User: The target is a mannosyl-glycoprotein endo-beta-N-acetylglucosamidase-like domain-containing protein from Mycobacteriaceae.

Target sequence: MGKLTPDSTPGEVFAAVLAEAKARGYTLEEGLACAATMLQESSGNPRAVSSNGLWVGPFQQDTSYPGRSDPNTAIAEFFNRLDEKRASAGASSDIWKNIFWLQQRPGISTAEEAFSGGRQDYLTEIQSQLPRATQMYRDLSVVQERVRA

Starting binder sequence: VLRRDRDDERLRELKRLLAQLQRQLWQLEDMLEEAESDEDAGDAGNPERIEYLEDQVEGLEKEIEQVKEMIERLRQ

Folding the sequences together gives this model.
């Protein structure tokens, strides 16, 4: 539908994340986990920049992400890399472990290695955004039903 | 009752910020390790880049401590 701009609202960024997940065959639960990650990193702000300037965008991506200042590219690259993790021999069946693995440094070979390596506080904080993501989804669904009618 | 609700929301936001900053610190530490390893391997390491990254780590550590103090004050 619409293409994101730096002026897009958090709700529009959220909707774009869910639309991308759906287009790639993710379940709703999996898409909400990805949206919770975005909410943890930026609260949905397409212009988010860390205080030192090193992390940018809805997923607070580092310089290894090409085109990260464009929220459309940032979302696509998040899912490109998550898809690579999920397709690999190191994947977990648990979407949360694959997301946690993605957010780690390069060189970690499996989702289980990432999970056992500590830093579970970060995973807990991402998961804590799930109620907010769920509510945003419900709000979006109500609006879409009215537009369709 | 309203003050408790506002403190709960503020606490949740501070915890979100703390986790974000801690992830960023991990990445800075990894970047610093990589830069130091390149210098040890005889590559044209960049001492200015290492110093820059060390300064960013120090700044982020200070931000993390400030957020931890804010969390502690809310729990009095």
């Amino acid at each position: 539908m619409g293409k994101l701009t730096p002026d897009s609202t958090p709700g529009e960024v959220f909707a774009a994340v869910l639309a991308e997940a759906k287009a790639r065959g993710y379940t709703l639960e999996e898409g909400l986990a990805c949206a919770a990650t975005m909410l943890q990193e930026s609260s949905g702000n397409p212009r988010a920049v860390s205080s030192n300037g090193l992390w940018v965008g809805p997923f607070q991506q580092d310089t290894s992400y090409p085109g990260r200042s464009d929220p459309n590219t940032a979302i696509a690259e998040f899912f490109n890399r998550l898809d690579e993790k999920r397709a690999s021999a190191g994947a977990s069946s648990d979407i949360w472990k694959n997301i946690f693995w993605l957010q780690q440094r390069p060189g970690i070979s499996t989702a289980e290695e990432a999970f056992s390596g500590g830093r579970q506080d970060y995973l807990t904080e991402i998961q804590s955004q799930l109620p907010r993501a769920t509510q945003m989804y419900r709000d979006l669904s109500v609006v879409q039903e009215r537009v369709r009618a | 009752v309203l003050r408790r609700d506002r403190d709960d929301e503020r606490l949740r936001e501070l915890k979100r910020l703390l986790a974000q900053l801690q992830r960023q610190l991990w990445q800075l530490e990894d970047m610093l390790e990589e830069a130091e390893s390149d210098e040890d391997a005889g590559d044209a390491g960049n001492p200015e880049r290492i110093e820059y990254l060390e300064d960013q780590v120090e700044g982020l550590e200070k931000e993390i401590e400030q957020v931890k103090e804010m969390i502690e004050r809310l729990r009095q």

All structures here, and all verdicts on whether binding rises, falls or holds, are computed rather than measured.

The first mutant combines R16N and E63A. The binder's R16 packs against and hydrogen-bonds to the target's Q40, and its E63 hydrogen-bonds to the target's S51. Do these changes reduce affinity?

Expert: Yes, predicted affinity falls sharply, and no reliable binding arrangement emerges. Both side chains shorten and may no longer reach their partners, but either could be responsible.

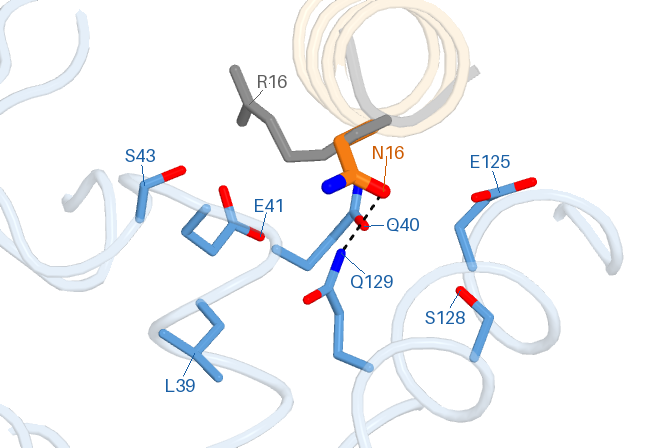
R16N near the target's Q40 and E41, with the old side chain gray, the new one orange and target residues blue. In every panel, a dashed line is a polar contact in that particular model; the text follows the consensus of the predictions, so the two can differ.

User: Is binding preserved with R16Y and Q27L? Besides R16's hold on Q40, this involves the binder's Q27, which hydrogen-bonds to the target's W55 and D62.

Expert: No, modelled binding is greatly reduced, and the binder's placement is uncertain. Leucine cannot make glutamine's hydrogen bonds, and tyrosine lacks arginine's charge and flexibility, so both are suspects.

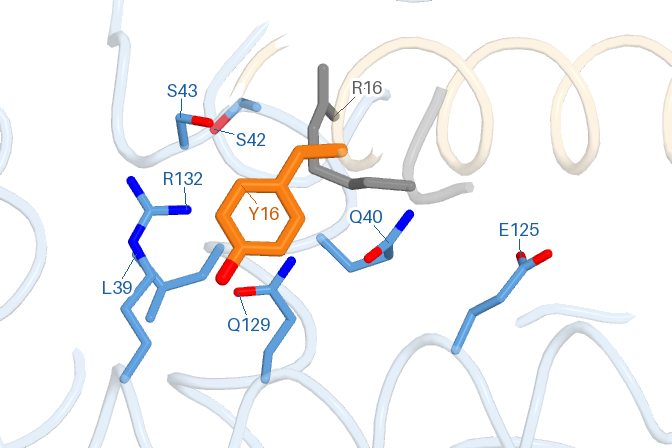
R16Y near the target's Q40, S42 and S43.

User: On the binder's second helix, Q56 hydrogen-bonds to the target's loop residue N52. Is Q56Y beneficial, detrimental or neutral?

Expert: Detrimental, by prediction. Tyrosine packs against the target's N52 and L54, while the binder's W26 loses touch with the target's Y122. The added packing apparently offers no advantage over the hydrogen bond.

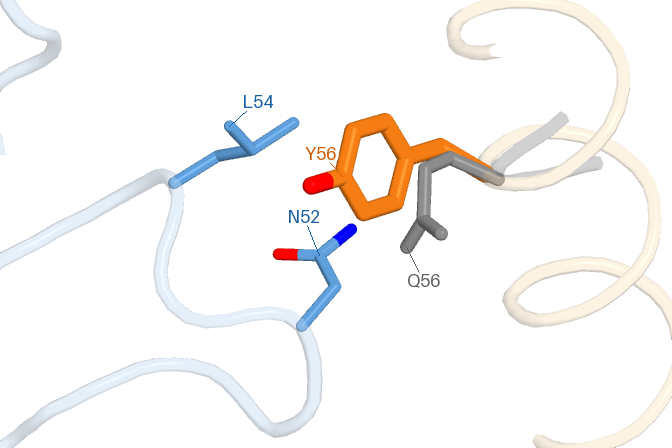
Q56Y beside the target's N52 and L54.

User: The binder's Q20 hydrogen-bonds to the backbone of the target's E41. Its R23 forms a salt bridge with E41, packs on Y122 and bonds to Q60's backbone. Do Q20T and R23H lower affinity?

Expert: No, predicted affinity is steady, so the starting design remains the running best. T20 hydrogen-bonds to Q40, and H23 keeps only the Y122 packing. The binder's A19 gains contact with Y122, while W26 moves from Y122 to the target's Q104. The salt bridge seems replaceable.

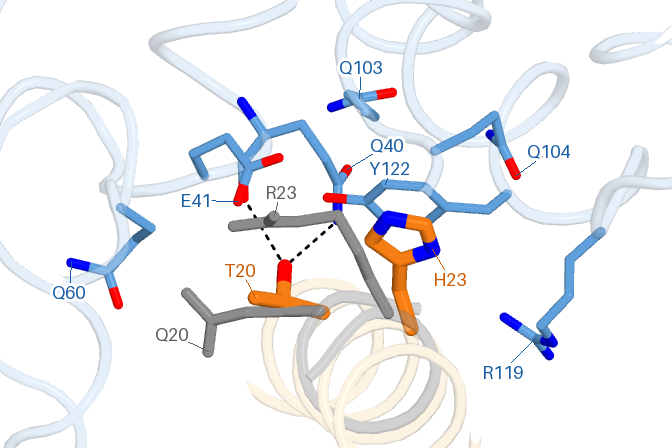
Q20T and R23H near the target's Q40, E41 and Y122.

User: The binder's Q24 rests against the target's W55. Does binding survive Q24I?

Expert: No, the prediction is far worse, with no dependable complex. Although tryptophan often welcomes hydrophobic partners, isoleucine branches close to the backbone and may fit poorly here.

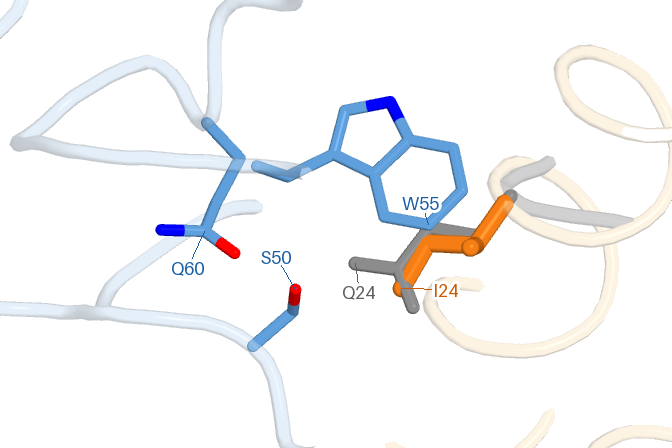
Q24I overlaid on the earlier pose, near the target's W55.

User: How would you label R23L, which replaces the arginine touching the target's E41, Q60 and Y122?

Expert: Strongly detrimental in the model, which cannot place the binder with confidence. Unlike arginine or histidine, leucine cannot hydrogen-bond, which probably matters in these polar surroundings.

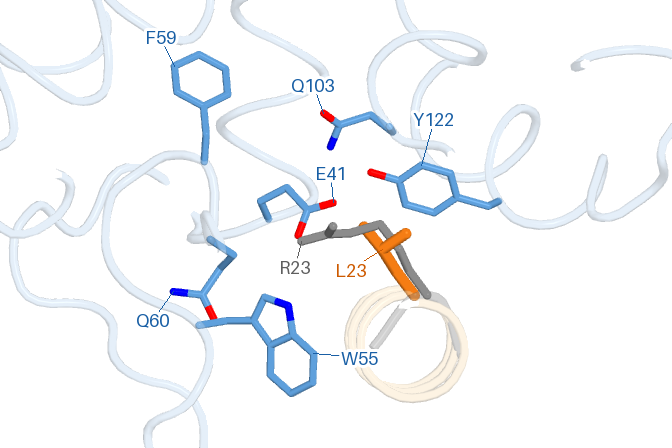
R23L overlaid on the earlier pose, near the target's E41, Q60 and Y122.

User: R23S replaces that same arginine, alongside R4E at a binder position with no stable target contact. Does affinity drop?

Expert: No, predicted affinity rises, and this becomes the running best. S23 hydrogen-bonds to the target's Q104. The binder's Q22 gains a hydrogen bond to R119, and W26 shifts from Y122 to G118. Less favorably, the binder's D30 stops packing on the target's R105, and its R12 nears the like-charged R132. A small polar residue may let the helix settle differently, though E4, still without steady contact, could contribute through charge.

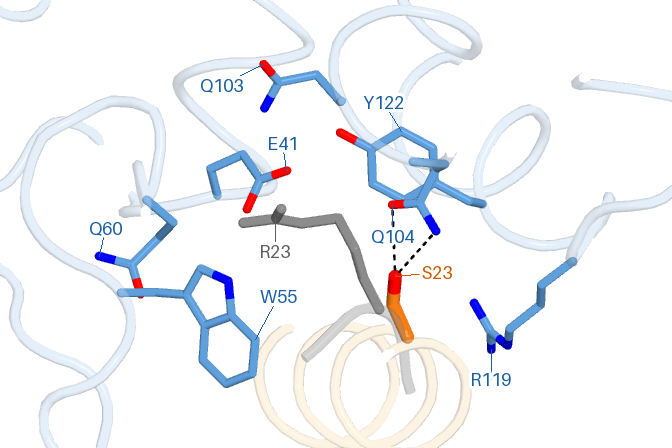
R23S near the target's E41, Q104 and R119.

User: The binder's A19 packs on the target's E125, and Q24 on W55. Is binding preserved with A19S and Q24H?

Expert: Preserved and improved, the model suggests, and both carry forward in the running best. S19 adds a hydrogen bond to E125, H24 keeps the W55 packing, and R16 gains a bond to E41's backbone. A hydroxyl suits a carboxylate, and a flat ring plausibly suits tryptophan, but their shares cannot be separated.

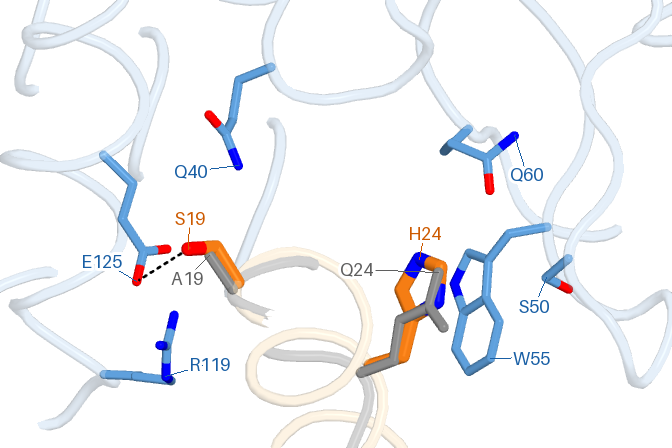
A19S and Q24H near the target's E125 and W55.

User: Which label fits D5E with Q56Y? The binder's D5 has no lasting target contact, and Q56 still bonds to N52.

Expert: Neutral, as predicted, so neither is kept. E5 makes no steady contact, Y56 again packs on N52 and L54, and R12 moves away from R132. Tyrosine still brings no evident gain, and the contacts don't clearly explain why it is tolerated this time.

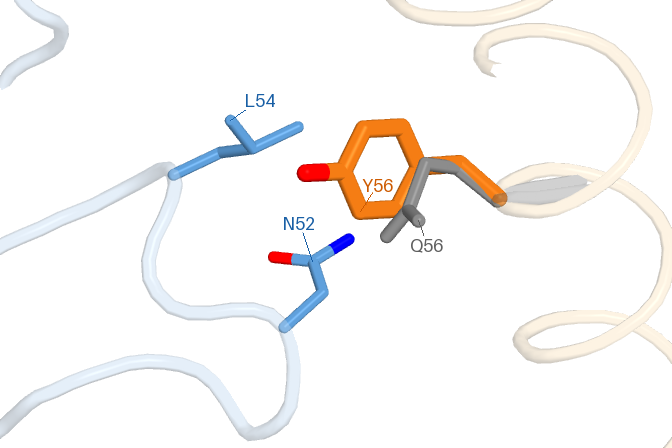
Q56Y on the running best, beside the target's N52 and L54.

User: The binder's E13 and E63 hydrogen-bond to the target's S43 and S51, respectively. Do E13T and E63G weaken binding?

Expert: Yes, expected affinity drops steeply, leaving the pose unresolved. Threonine may be too short to reach S43, while glycine has no side chain for S51 and tends to destabilize helices. Either could matter.

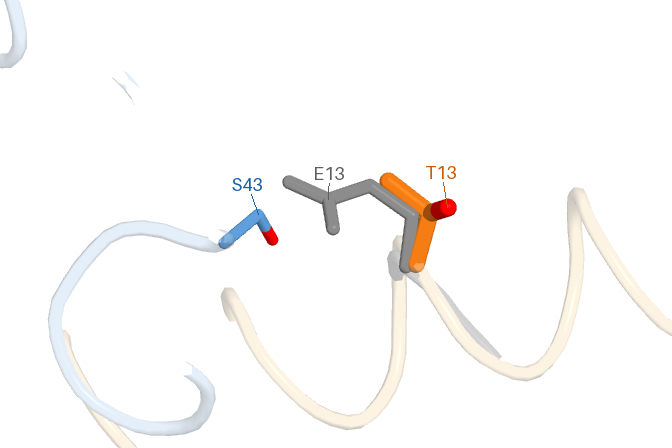
E13T overlaid on the earlier pose, near the target's S43.

User: The binder's Q22 packs against and hydrogen-bonds to the target's R119. Does binding hold with Q22K?

Expert: Yes, it is essentially preserved in the prediction, and the running best stands. Lysine only grazes R119, unsurprising for like charges, and R12 again leaves R132. Q22's bond may be dispensable, or the reduced repulsion may offset its loss.

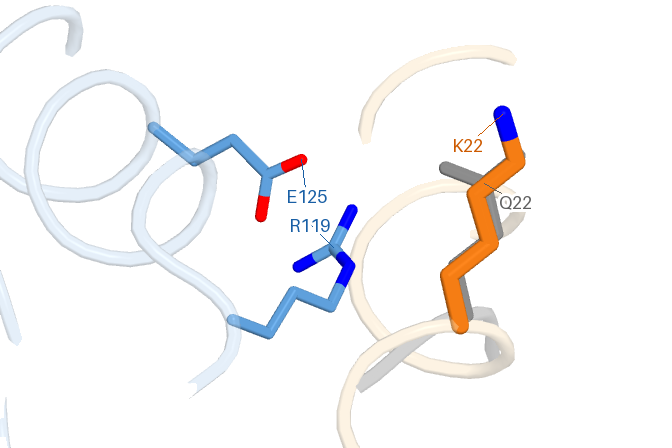
Q22K near the target's R119 and E125.

User: What is the verdict on R16F with Q22D? R16 now bonds to the target's S43 and the backbones of Q40 and E41, and packs on Q40 and S42. Q22 meets R119.

Expert: Heavily detrimental by computation, with no trustworthy docking. Phenylalanine cannot reproduce arginine's hydrogen bonds, a likely cause, although the shorter aspartate may also contribute.

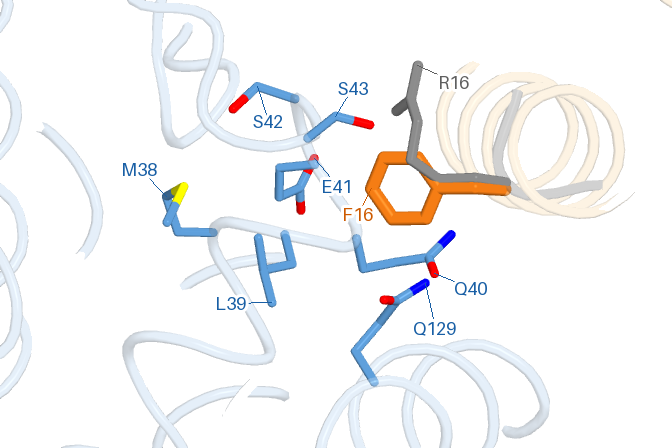
R16F overlaid on the earlier pose, near the target's Q40, E41, S42 and S43.

User: Does Q20V, replacing the glutamine bonded to the target's E41 backbone, cost affinity?

Expert: No, affinity is predicted to increase, making this the running best. V20 packs on E41, although R16's own backbone loses its bond to Q40. A compact side chain may fit this spot well enough to outweigh the lost hydrogen bonds.

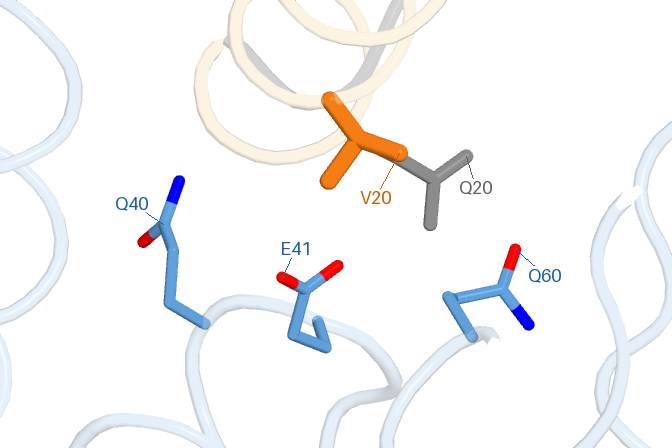
Q20V near the target's Q40, E41 and Q60.

User: The binder's R16 engages the target from Q40 to S43, and S23 now hydrogen-bonds to Q104 and R119. Is binding retained with R16Q and S23V?

Expert: No, computed binding is much weaker, without a settled pose. Glutamine has less reach than arginine, and valine lacks serine's hydroxyl, so either change could break important bonds.

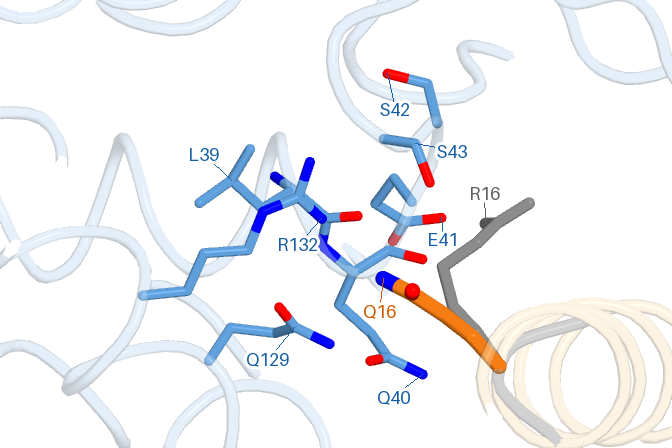
R16Q overlaid on the earlier pose, near the target's Q40, S42 and S43.

User: S23R replaces the serine bonded to Q104 and R119, and Q56Y the glutamine bonded to N52. Is the pair beneficial, detrimental or neutral?

Expert: Markedly detrimental, the model suggests, and no clear complex forms. Arginine works at 23 in the starting design, but may now crowd or repel the target's R119. Tyrosine's mixed history means it could share the blame.

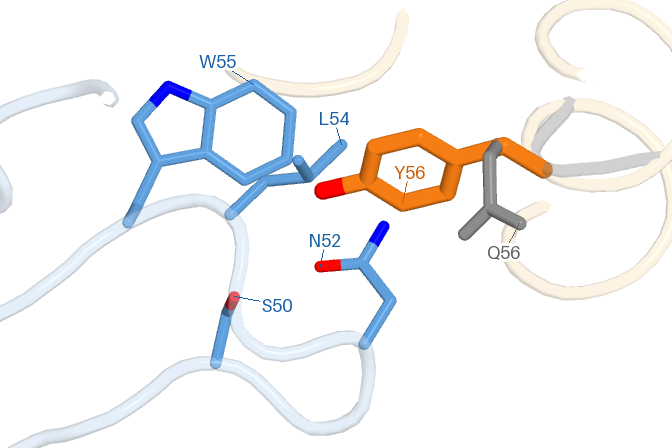
Q56Y overlaid on the earlier pose, near the target's N52 and L54.

User: The binder's W26 lies against the target's G118 and R119. Does W26K reduce affinity?

Expert: Yes, predicted affinity plunges, and the binding mode is uncertain. A broad ring can cover glycine's exposed backbone and arginine's side chain. Lysine probably loses that packing while bringing positive charge near R119.

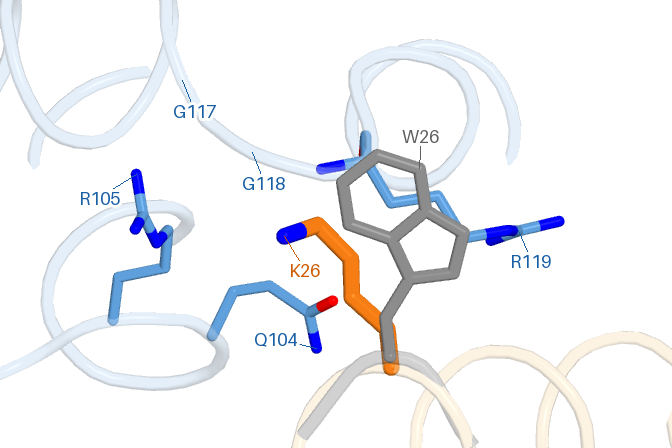
W26K overlaid on the earlier pose, near the target's G118 and R119.

User: Is binding preserved when S23R and W26K together replace those partners of the target's Q104, G118 and R119?

Expert: No, it is predicted to be far weaker, again with no credible placement. W26K alone does comparable damage, so this says little about S23R.

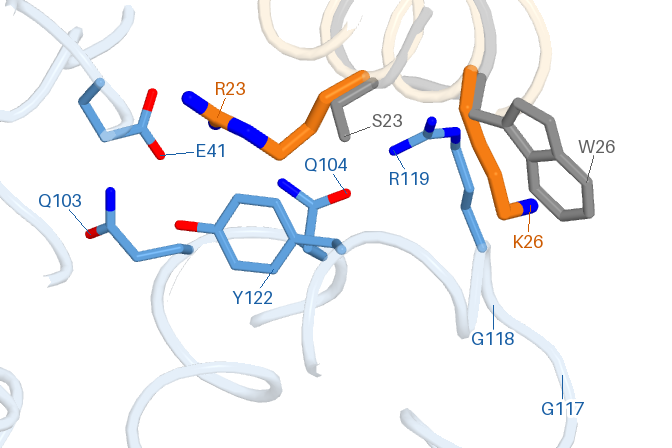
S23R and W26K overlaid on the earlier pose, near the target's Q104, G118 and R119.

User: Which design is best overall, and what does this target want?

Expert: The best carries R4E, A19S, Q20V, R23S and Q24H. It has a confidently modelled interface and is predicted to bind far better than the start.

Final binder sequence: VLREDRDDERLRELKRLLSVLQSHLWQLEDMLEEAESDEDAGDAGNPERIEYLEDQVEGLEKEIEQVKEMIERLRQ

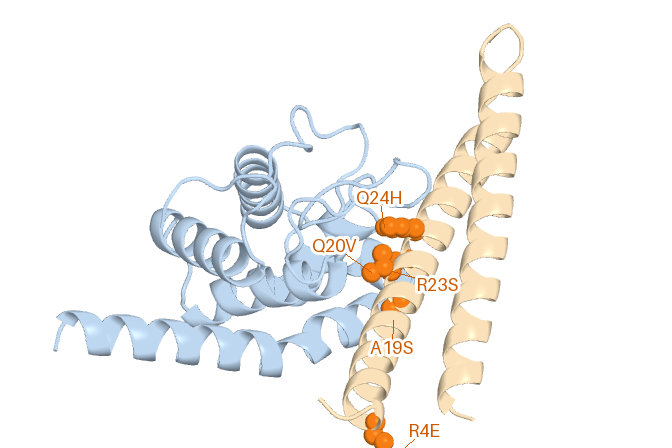
The whole final complex, with the target pale blue, the binder pale orange and the changed side chains as orange spheres.

The binder's first helix carries most of the interface. The predictions favor tryptophan at 26 against the target's G118 and R119, compact valine at 20 against E41, and a small polar residue at 23 for Q104 and R119. They also favor serine at 19 for E125 and histidine at 24 for W55, though these appear only as a pair.

Arginine at 16, bonding along the target's Q40 to S43, looks worth keeping, as do the binder's hydrogen-bonding E13, Q27 and E63, although none is changed alone. Q56 suits the target's N52, and position 22 is more forgiving. The binder's L28 against W55 and its D30 salt bridge to R105 persist but are untested.

The predictions argue against hydrophobic residues at 23, isoleucine at 24, lysine at 26 and tyrosine at 56, and, less firmly, against restoring arginine at 23 once the other changes are in place.